# Designing a minibinder against precorrin-8X methylmutase

A surface that mixes nonpolar patches with charged side chains and exposed backbone poses a chemical problem: a binder must cover the former without stranding the polar groups that it cuts off from water. The site studied here, on precorrin-8X methylmutase from Methylomonas koyamae, was such a surface, and the binder was a helical protein of 64 residues. All structures and outcomes were computed, and none was tested by experiment.

Target sequence: MSHNIQTEQLTQAGQQIEHDSFAIVDREVGEHNYSDGQWQVVRRMIHATADFEFNGLTEFSERAVEGGIQAILNGAPIVADVEMICVGLSQPRLAHFGIRACQFIADADVIAAAKQVNSTRAVQAMRKAQRLGLIDSGIVAVGNAPTALLEVLRMIKEDGIKPALIVGMPVGFVSAAESKDLLAELHDVPWIITRGRKGGSTLVVAAIHALLSLAETQQKNG

Starting binder: MTEFEKALQEFLQRHKDALKQNRESLVEENGGASEDEIDELMNGQGLFPLFLPSLADFIEDPFQ

This is the structural model for those sequences.
């Protein structure tokens, strides 16, 4: 590997600081009922926010972690509700798996369609992603928009699509909690949620990065 | 100016449009919320620390 000595030492120092931070989270969280894979997701979410309430608020459908890992290994696209999720995701790690992260909320056609039918832009952005074939077998990542989540639920029920994973963590005062409660009623699509008002791009990125790490580890061992 | 403050300024400038878009999304989804309530949602997300990758990633390429 062709690194200068300073870069390698700084990279090793960075890895040690991250390892020490996770060890602090492990010691301070106390007891939890998550599987090892689920805990890797929740631990990273706690680390990203310094909020231990995500031990408990974070819920997983059956096989959500396994489904997420498989989606990553298959190079599934990630459809985000806002650009900040795409910004936060590590592009080299996504490229390793052939994964493209996309969002459409600012596209001119999305904005125009939202005005025409008096919907949020998030709804029309998800409809555009569906037309492009990105939702079926894709990873849906929602940090801001309960209406994006509700639209994907409509697509599953009415249009027969099956995302590989839904990371449903919209933050907010209006409909965020309810949209996640509705998502959690699904049994045939893997999902990860945060109950209540808490959510946001930060948590979505943390969850996906944990799944990337698990997929990287499985690839090396398997 | 510290390395952290430099990284923060560059993050904010580099991602100005994405930060604005994120806030606009919160306004659109939280009908009736005051400007202060939207600011609370924006600030409570902790966007800069998350989008500054792990210290290892930051050291290698802090300002992509």
């Amino acid at each position: 590997m062709s690194h200068n000595i300073q870069t390698e030492q700084l990279t090793q120092a960075g890895q040690q600081i991250e390892h020490d931070s996770f060890a602090i989270v492990d010691r301070e969280v106390g007891e939890h009922n998550y599987s090892d894979g689920q805990w890797q997701v929740v631990r990273r979410m706690i680390h990203a926010t310094a909020d231990f309430e995500f031990n408990g608020l974070t819920e997983f459908s059956e096989r959500a972690v396994e489904g997420g890992i498989q989606a990553i290994l298959n190079g599934a696209p990630i459809v985000a509700d806002v650009e900040m999720i795409c910004v936060g995701l590590s592009q080299p790690r996504l490229a390793h798996f052939g994964i493209r992260a996309c969002q459409f909320i600012a596209d001119a056609d999305v904005i125009a369609a939202a005005k025409q039918v008096n919907s949020t832009r998030a709804v029309q952005a998800m409809r555009k992603a569906q037309r492009l074939g990105l939702i079926d077998s894709g990873i849906v990542a929602v940090g801001n928009a309960p209406t994006a989540l509700l639209e994907v639920l409509r697509m599953i029920k009415e249009d027969g699509i099956k995302p590989a994973l839904i990371v449903g963590m919209p933050v907010g005062f209006v409909s965020a909690a309810e949209s996640k409660d509705l998502l959690a009623e699904l049994h045939d699509v893997p999902w990860i949620i945060t109950r209540g008002r808490k959510g946001g791009s930060t948590l979505v990125v943390a969850a996906i990065h944990a799944l990337l790490s698990l997929a990287e580890t499985q690839q090396k061992n398997g | 100016m510290t390395e952290f403050e430099k990284a923060l300024q560059e993050f904010l400038q580099r991602h100005k449009d994405a930060l604005k878009q994120n806030r606009e999304s919160l306004v659109e989804e939280n009908g009736g919320a005051s400007e202060d309530e939207i600011d609370e949602l924006m600030n409570g997300q902790g966007l800069f620390p998350l989008f500054l990758p792990s210290l290892a990633d930051f050291i290698e390429d802090p300002f992509q």

Each trial was built on and compared with the current lead, initially the starting binder.

## Helix 1 along target Arg121 and Asn144 to Thr147

The first trial, N22E, replaced a binder asparagine that hydrogen-bonded to target Asn144 and Ser201. The edit was predicted to destabilize the complex and was dropped. Glutamate kept a bond to Ser201 and the backbone bond to Asn144 and reached target Met84, but the binder shifted and its Ser25 lost hold of Asn144. A long, charged side chain may have been awkward to accommodate here.

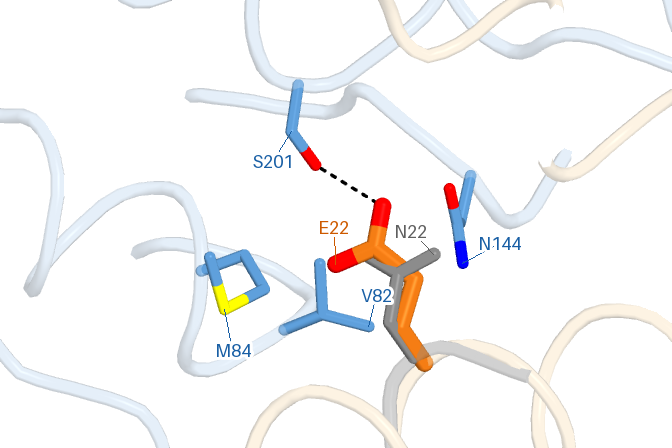
The N22E edit, with the old side chain in gray, the new one in orange, and target Val82, Met84, Asn144 and Ser201 in blue. Here and below, any dashes link polar atoms that lie close in one sampled model; the text goes by what most predictions agree on, which may be fewer bonds.

E28A removed a glutamate that lay against target Thr120 and Arg121, forming a salt bridge with the arginine and a hydrogen bond to its backbone. The calculation strongly disfavored the edit. No reliable binding arrangement emerged, which suggested that this glutamate helped to anchor the helix in a way that a methyl group could not.

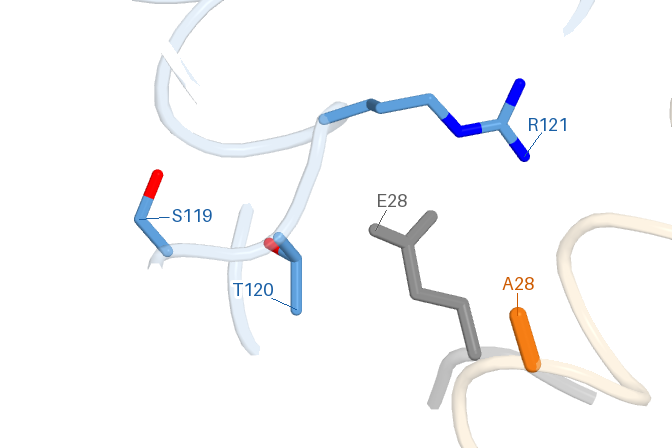
The E28A variant superimposed on the earlier design's pose, beside target Ser119, Thr120 and Arg121.

E29L changed the neighboring glutamate, which rested on target Ala145, Pro146 and Thr147 and hydrogen-bonded to the threonine's side chain and backbone. The edit was predicted to be harmless but, like every neutral edit, was not carried forward. Leucine settled against target Thr120, Asn144 and Ala145, so new packing probably made up for the lost hydrogen bonds.

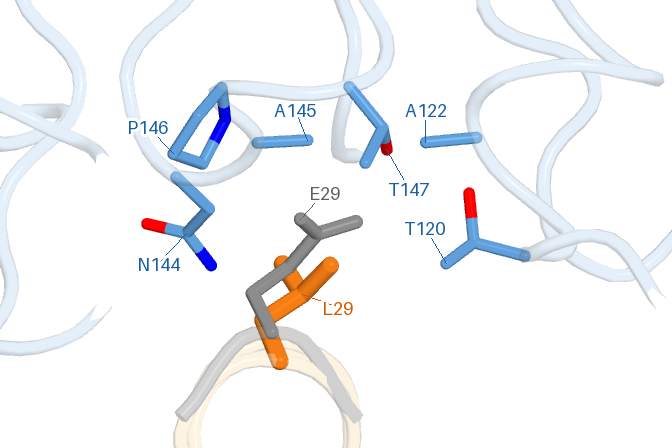
The E29L edit among target Thr120, Asn144, Ala145, Pro146 and Thr147.

N22M put methionine in place of the amide that linked target Asn144 and Ser201. The score was essentially unchanged. Those bonds disappeared, methionine leaned on target Met84, and in a shifted pose binder Glu24 paired with target Arg121. The polar links at position 22 therefore seemed replaceable.

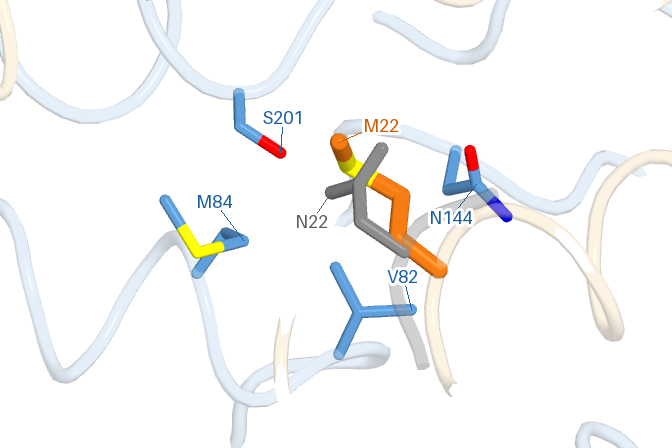
The N22M edit with target Val82, Met84, Asn144 and Ser201.

E29R reversed the charge of the binder residue bonded to target Thr147. This was expected to reduce affinity sharply, and the binder could no longer be placed with confidence. Since leucine had been tolerated, loss of the carboxylate was an unlikely explanation by itself. Arginine's length, or its positive charge in the vicinity of target Arg121, was more plausible.

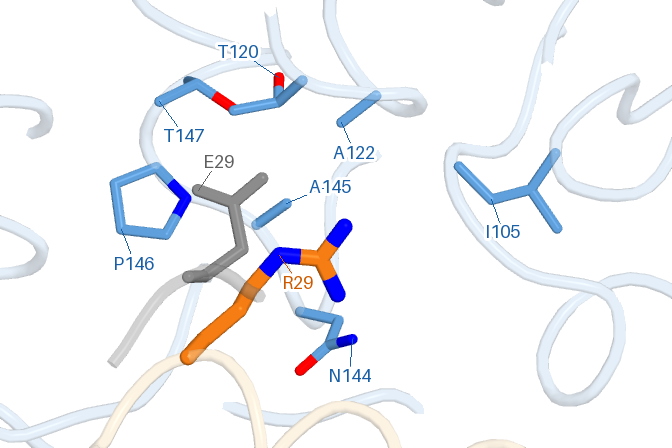
The E29R edit near target Thr120, Ala122 and Asn144 to Thr147.

With N22D, the asparagine bonded to target Asn144 and Ser201 became an acid of similar size. The calculation had no clear preference. Aspartate touched target Val82 and Met84 and retained the backbone bond to Asn144, while the pose moved and binder Gln21 left target Glu83 and Ile105 for Ala106. Charge alone apparently did not explain the earlier result with glutamate.

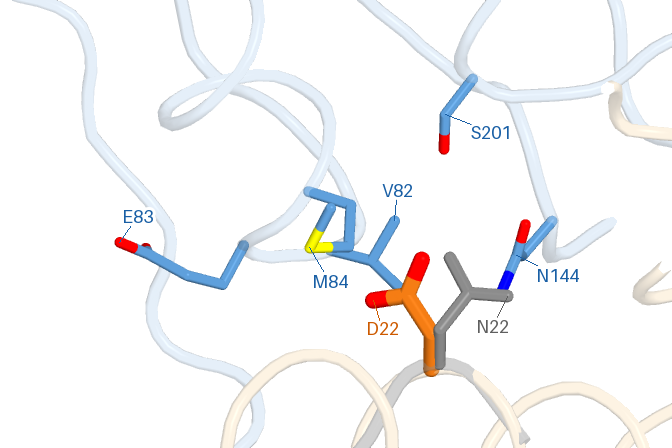
The N22D edit beside target Val82, Met84, Asn144 and Ser201.

## Helix 1 opposite target Val82 and Ile105

S25I exchanged a small serine, which touched and hydrogen-bonded to target Asn144, for a branched hydrocarbon. It was predicted to stabilize the complex and became the current lead. Isoleucine reached target Val82 and Ile105 while still touching Asn144, and covering that nonpolar pair probably outweighed the lost bond. Among other adjustments, binder Glu24 formed a salt bridge with target Arg121, and binder Gln45 bonded to Asn144.

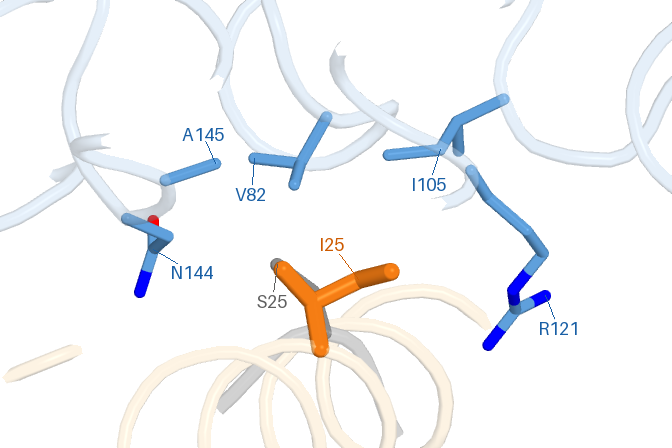
The S25I edit with target Val82, Ile105 and Asn144.

Q21N shortened a glutamine that lay on target Ile105 and hydrogen-bonded to the backbone of target Glu83. Predicted affinity hardly moved. The pose shifted and asparagine only grazed the surface, suggesting that the glutamine's contacts contributed little overall.

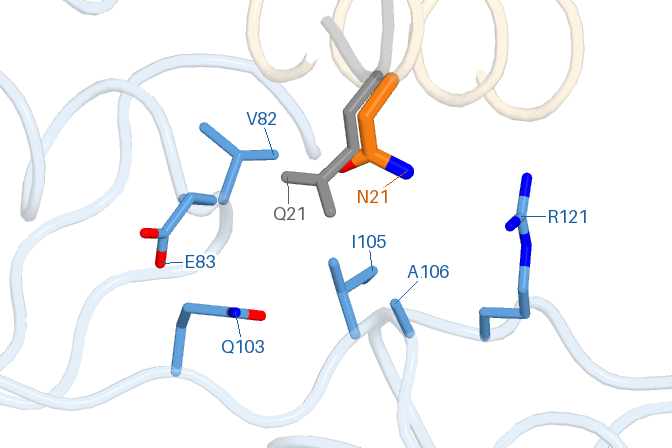
The Q21N edit near target Val82, Glu83, Ile105 and Arg121.

## The target's Phe173 loop and Met84 helix

L41F+D61S combined an edit in helix 2, where leucine contacted target Gly172 and Phe173, with one at a loop aspartate that had no lasting target contact. The pair was neither superior nor inferior by the score. Phenylalanine added target Val171 to the leucine's contacts, and serine remained unengaged. Gains elsewhere came with the loss of binder Leu47's contact with target Met84, so the changes may have offset one another.

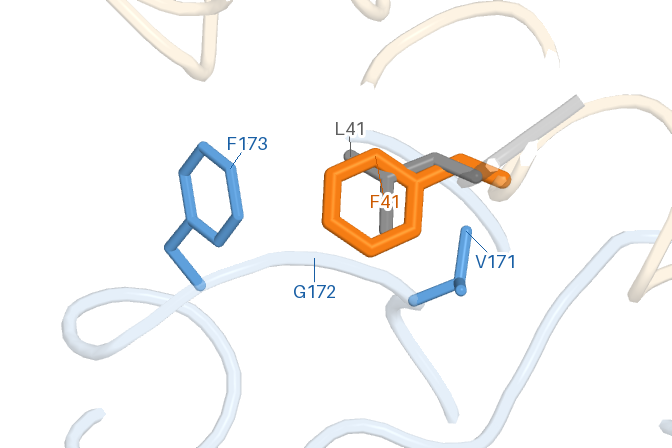
The L41F edit against target Val171, Gly172 and Phe173.

H15W+G46A altered a helix 1 histidine resting on target Met84 and a loop glycine whose backbone bonded to target Thr202. Together the edits were expected to enhance affinity, and both entered the current lead. Tryptophan spanned target Met84 and Val87, while alanine kept the backbone bond and met target Thr49. Either could have helped by burying more surface, but their contributions were not separated.

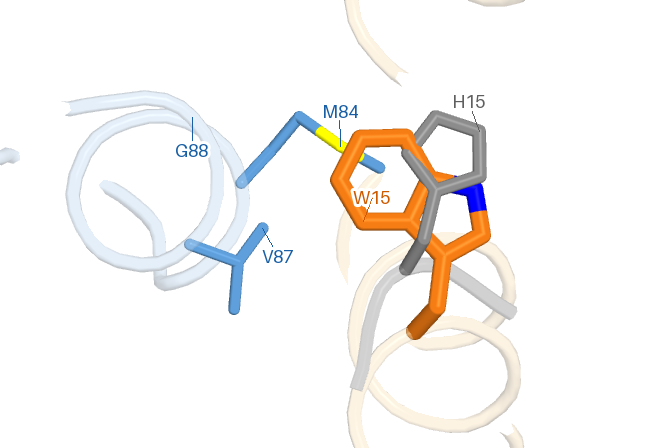
The H15W edit beside target Met84, Val87 and Gly88.

## The middle of helix 1

L26H introduced an imidazole ring where leucine had lain against target Asn144. The edit was predicted to be very harmful. Histidine contacted target Val171 instead, binder Asn22 lost its bond to Asn144, and binder Leu41 parted from target Gly172. A flat, polar ring may have fitted poorly in the leucine's space and disturbed its neighbors.

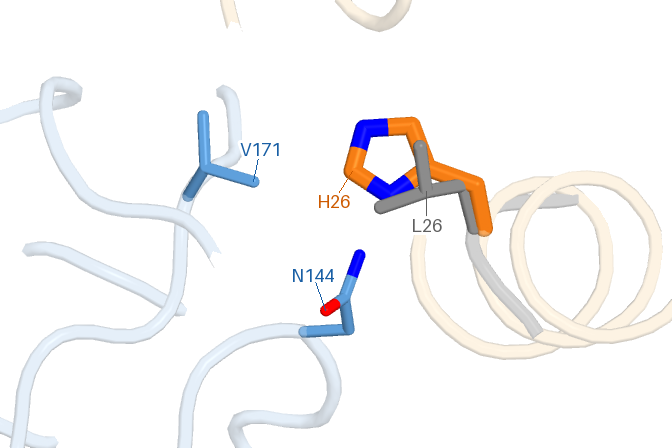
The L26H edit with target Asn144 and Val171.

N22I returned to the asparagine, still bonded to target Asn144 and Ser201. The modeled complex was about as stable as before. Isoleucine nestled against target Met84 and Asn144, and, as with methionine, packing appeared to substitute for hydrogen bonding.

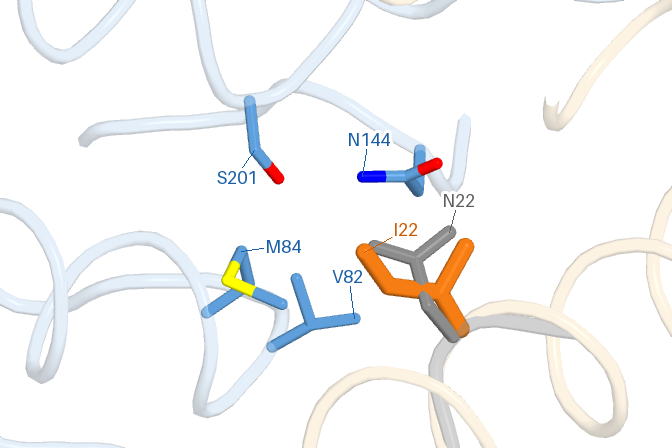
The N22I edit among target Val82, Met84, Asn144 and Ser201.

I25T placed a smaller, hydroxyl-bearing residue where isoleucine covered target Val82 and Ile105. The calculation rated the two alike, and isoleucine stayed. Threonine preserved those contacts and also touched target Asn144. Both residues branch at the beta carbon, which may have supplied the nonpolar reach that serine lacked.

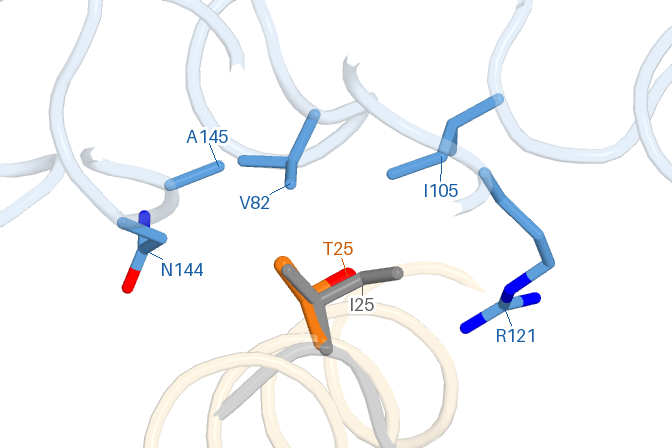
The I25T edit near target Val82, Ile105 and Asn144.

L19R brought a positive charge to a position where leucine contacted target Met84. No real change in affinity was expected. Arginine touched the same methionine, perhaps using its aliphatic stem while leaving its charged tip in water.

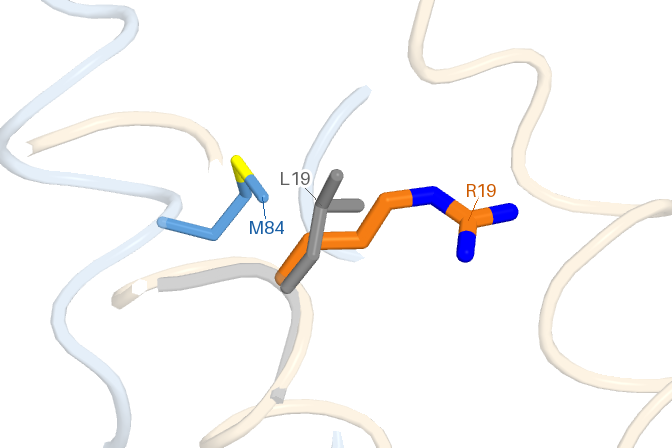
The L19R edit next to target Met84.

## Helix 3 and the surface facing it

S54R lengthened a serine that only brushed target Val87. This edit was favored by the calculation and joined the current lead. Arginine lay along target Gly88 and Ser90 and hydrogen-bonded to the Gly88 backbone. Its reach likely mattered, since carbonyls at the end of a helix are often free to accept a bond from a long donor.

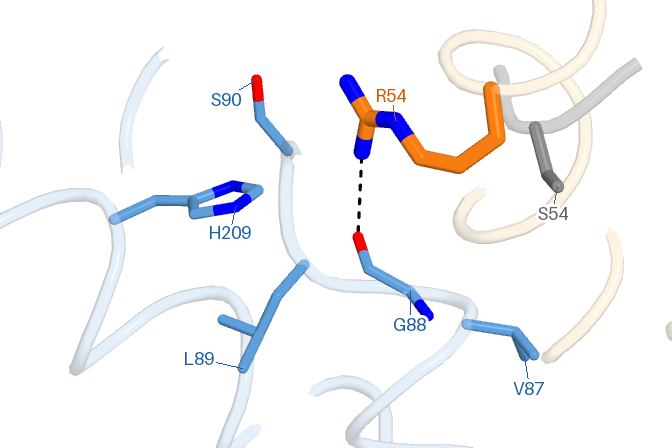
The S54R edit with target Val87, Gly88 and Ser90.

L50F enlarged a leucine seated among target Met84, Gly88 and Val205. The variant was inferior by the score and was set aside. Phenylalanine kept those partners and added target Thr202, but binder Arg54 lost contact with target Ser90. The ring may have crowded this junction, although the contacts alone did not settle the cause.

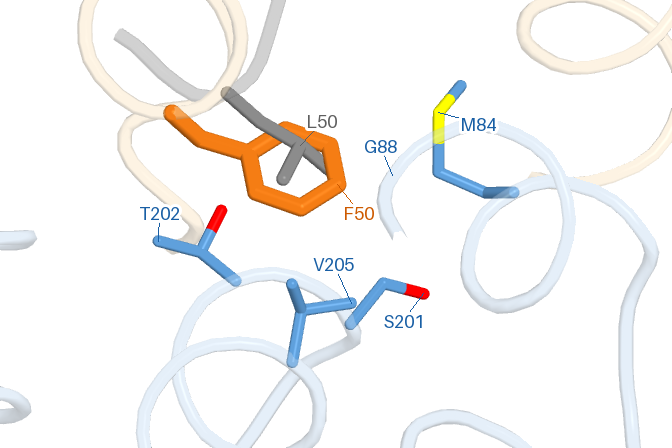
The L50F edit among target Met84, Gly88, Thr202 and Val205.

E60D trimmed a methylene from a glutamate that touched target Thr7 and hydrogen-bonded to target Thr11. The edit was predicted to be harmless, with no gain. Aspartate made no persistent contact with the target, so these interactions were probably dispensable.

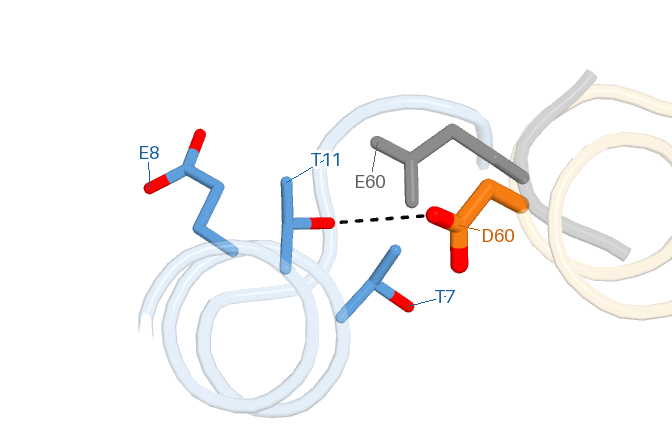
The E60D edit near target Thr7, Glu8 and Thr11.

## The interface as a whole

The best design carried H15W+S25I+G46A+S54R. It was far superior to the starting binder by the score, and its interface was modeled with confidence.

Final binder: MTEFEKALQEFLQRWKDALKQNREILVEENGGASEDEIDELMNGQALFPLFLPRLADFIEDPFQ

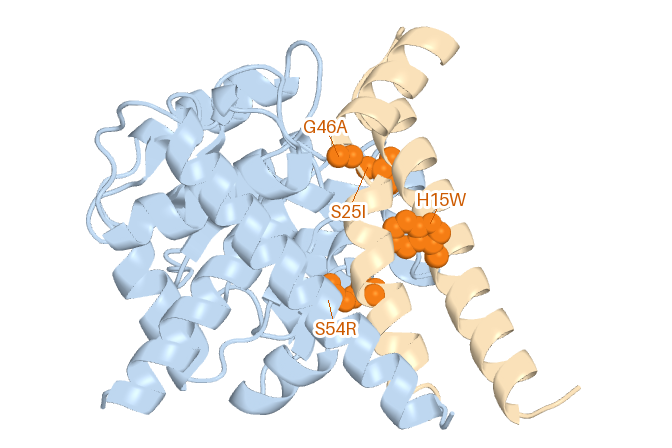
The whole final complex, with the target in pale blue, the binder in pale orange, and side chains that differ from the start as orange spheres.

The predictions favored a binder anchored through helix 1, with glutamate at position 28 to pair with target Arg121, leucine at 26 against target Asn144, and a beta-branched residue at 25 over target Val82 and Ile105. They also favored tryptophan at 15, covering target Met84 and Val87, together with alanine at 46 near target Thr49. On helix 3, they preferred leucine at 50 and an arginine at 54 that reached the backbone of target Gly88.

Binder positions 19, 21 and 60 tolerated the alternatives tried, position 22 accepted asparagine, aspartate, methionine or isoleucine, and position 29 accepted glutamate or leucine. By these predictions, the choices most to be avoided were alanine at 28, arginine at 29 and histidine at 26, followed by glutamate at 22 and phenylalanine at 50.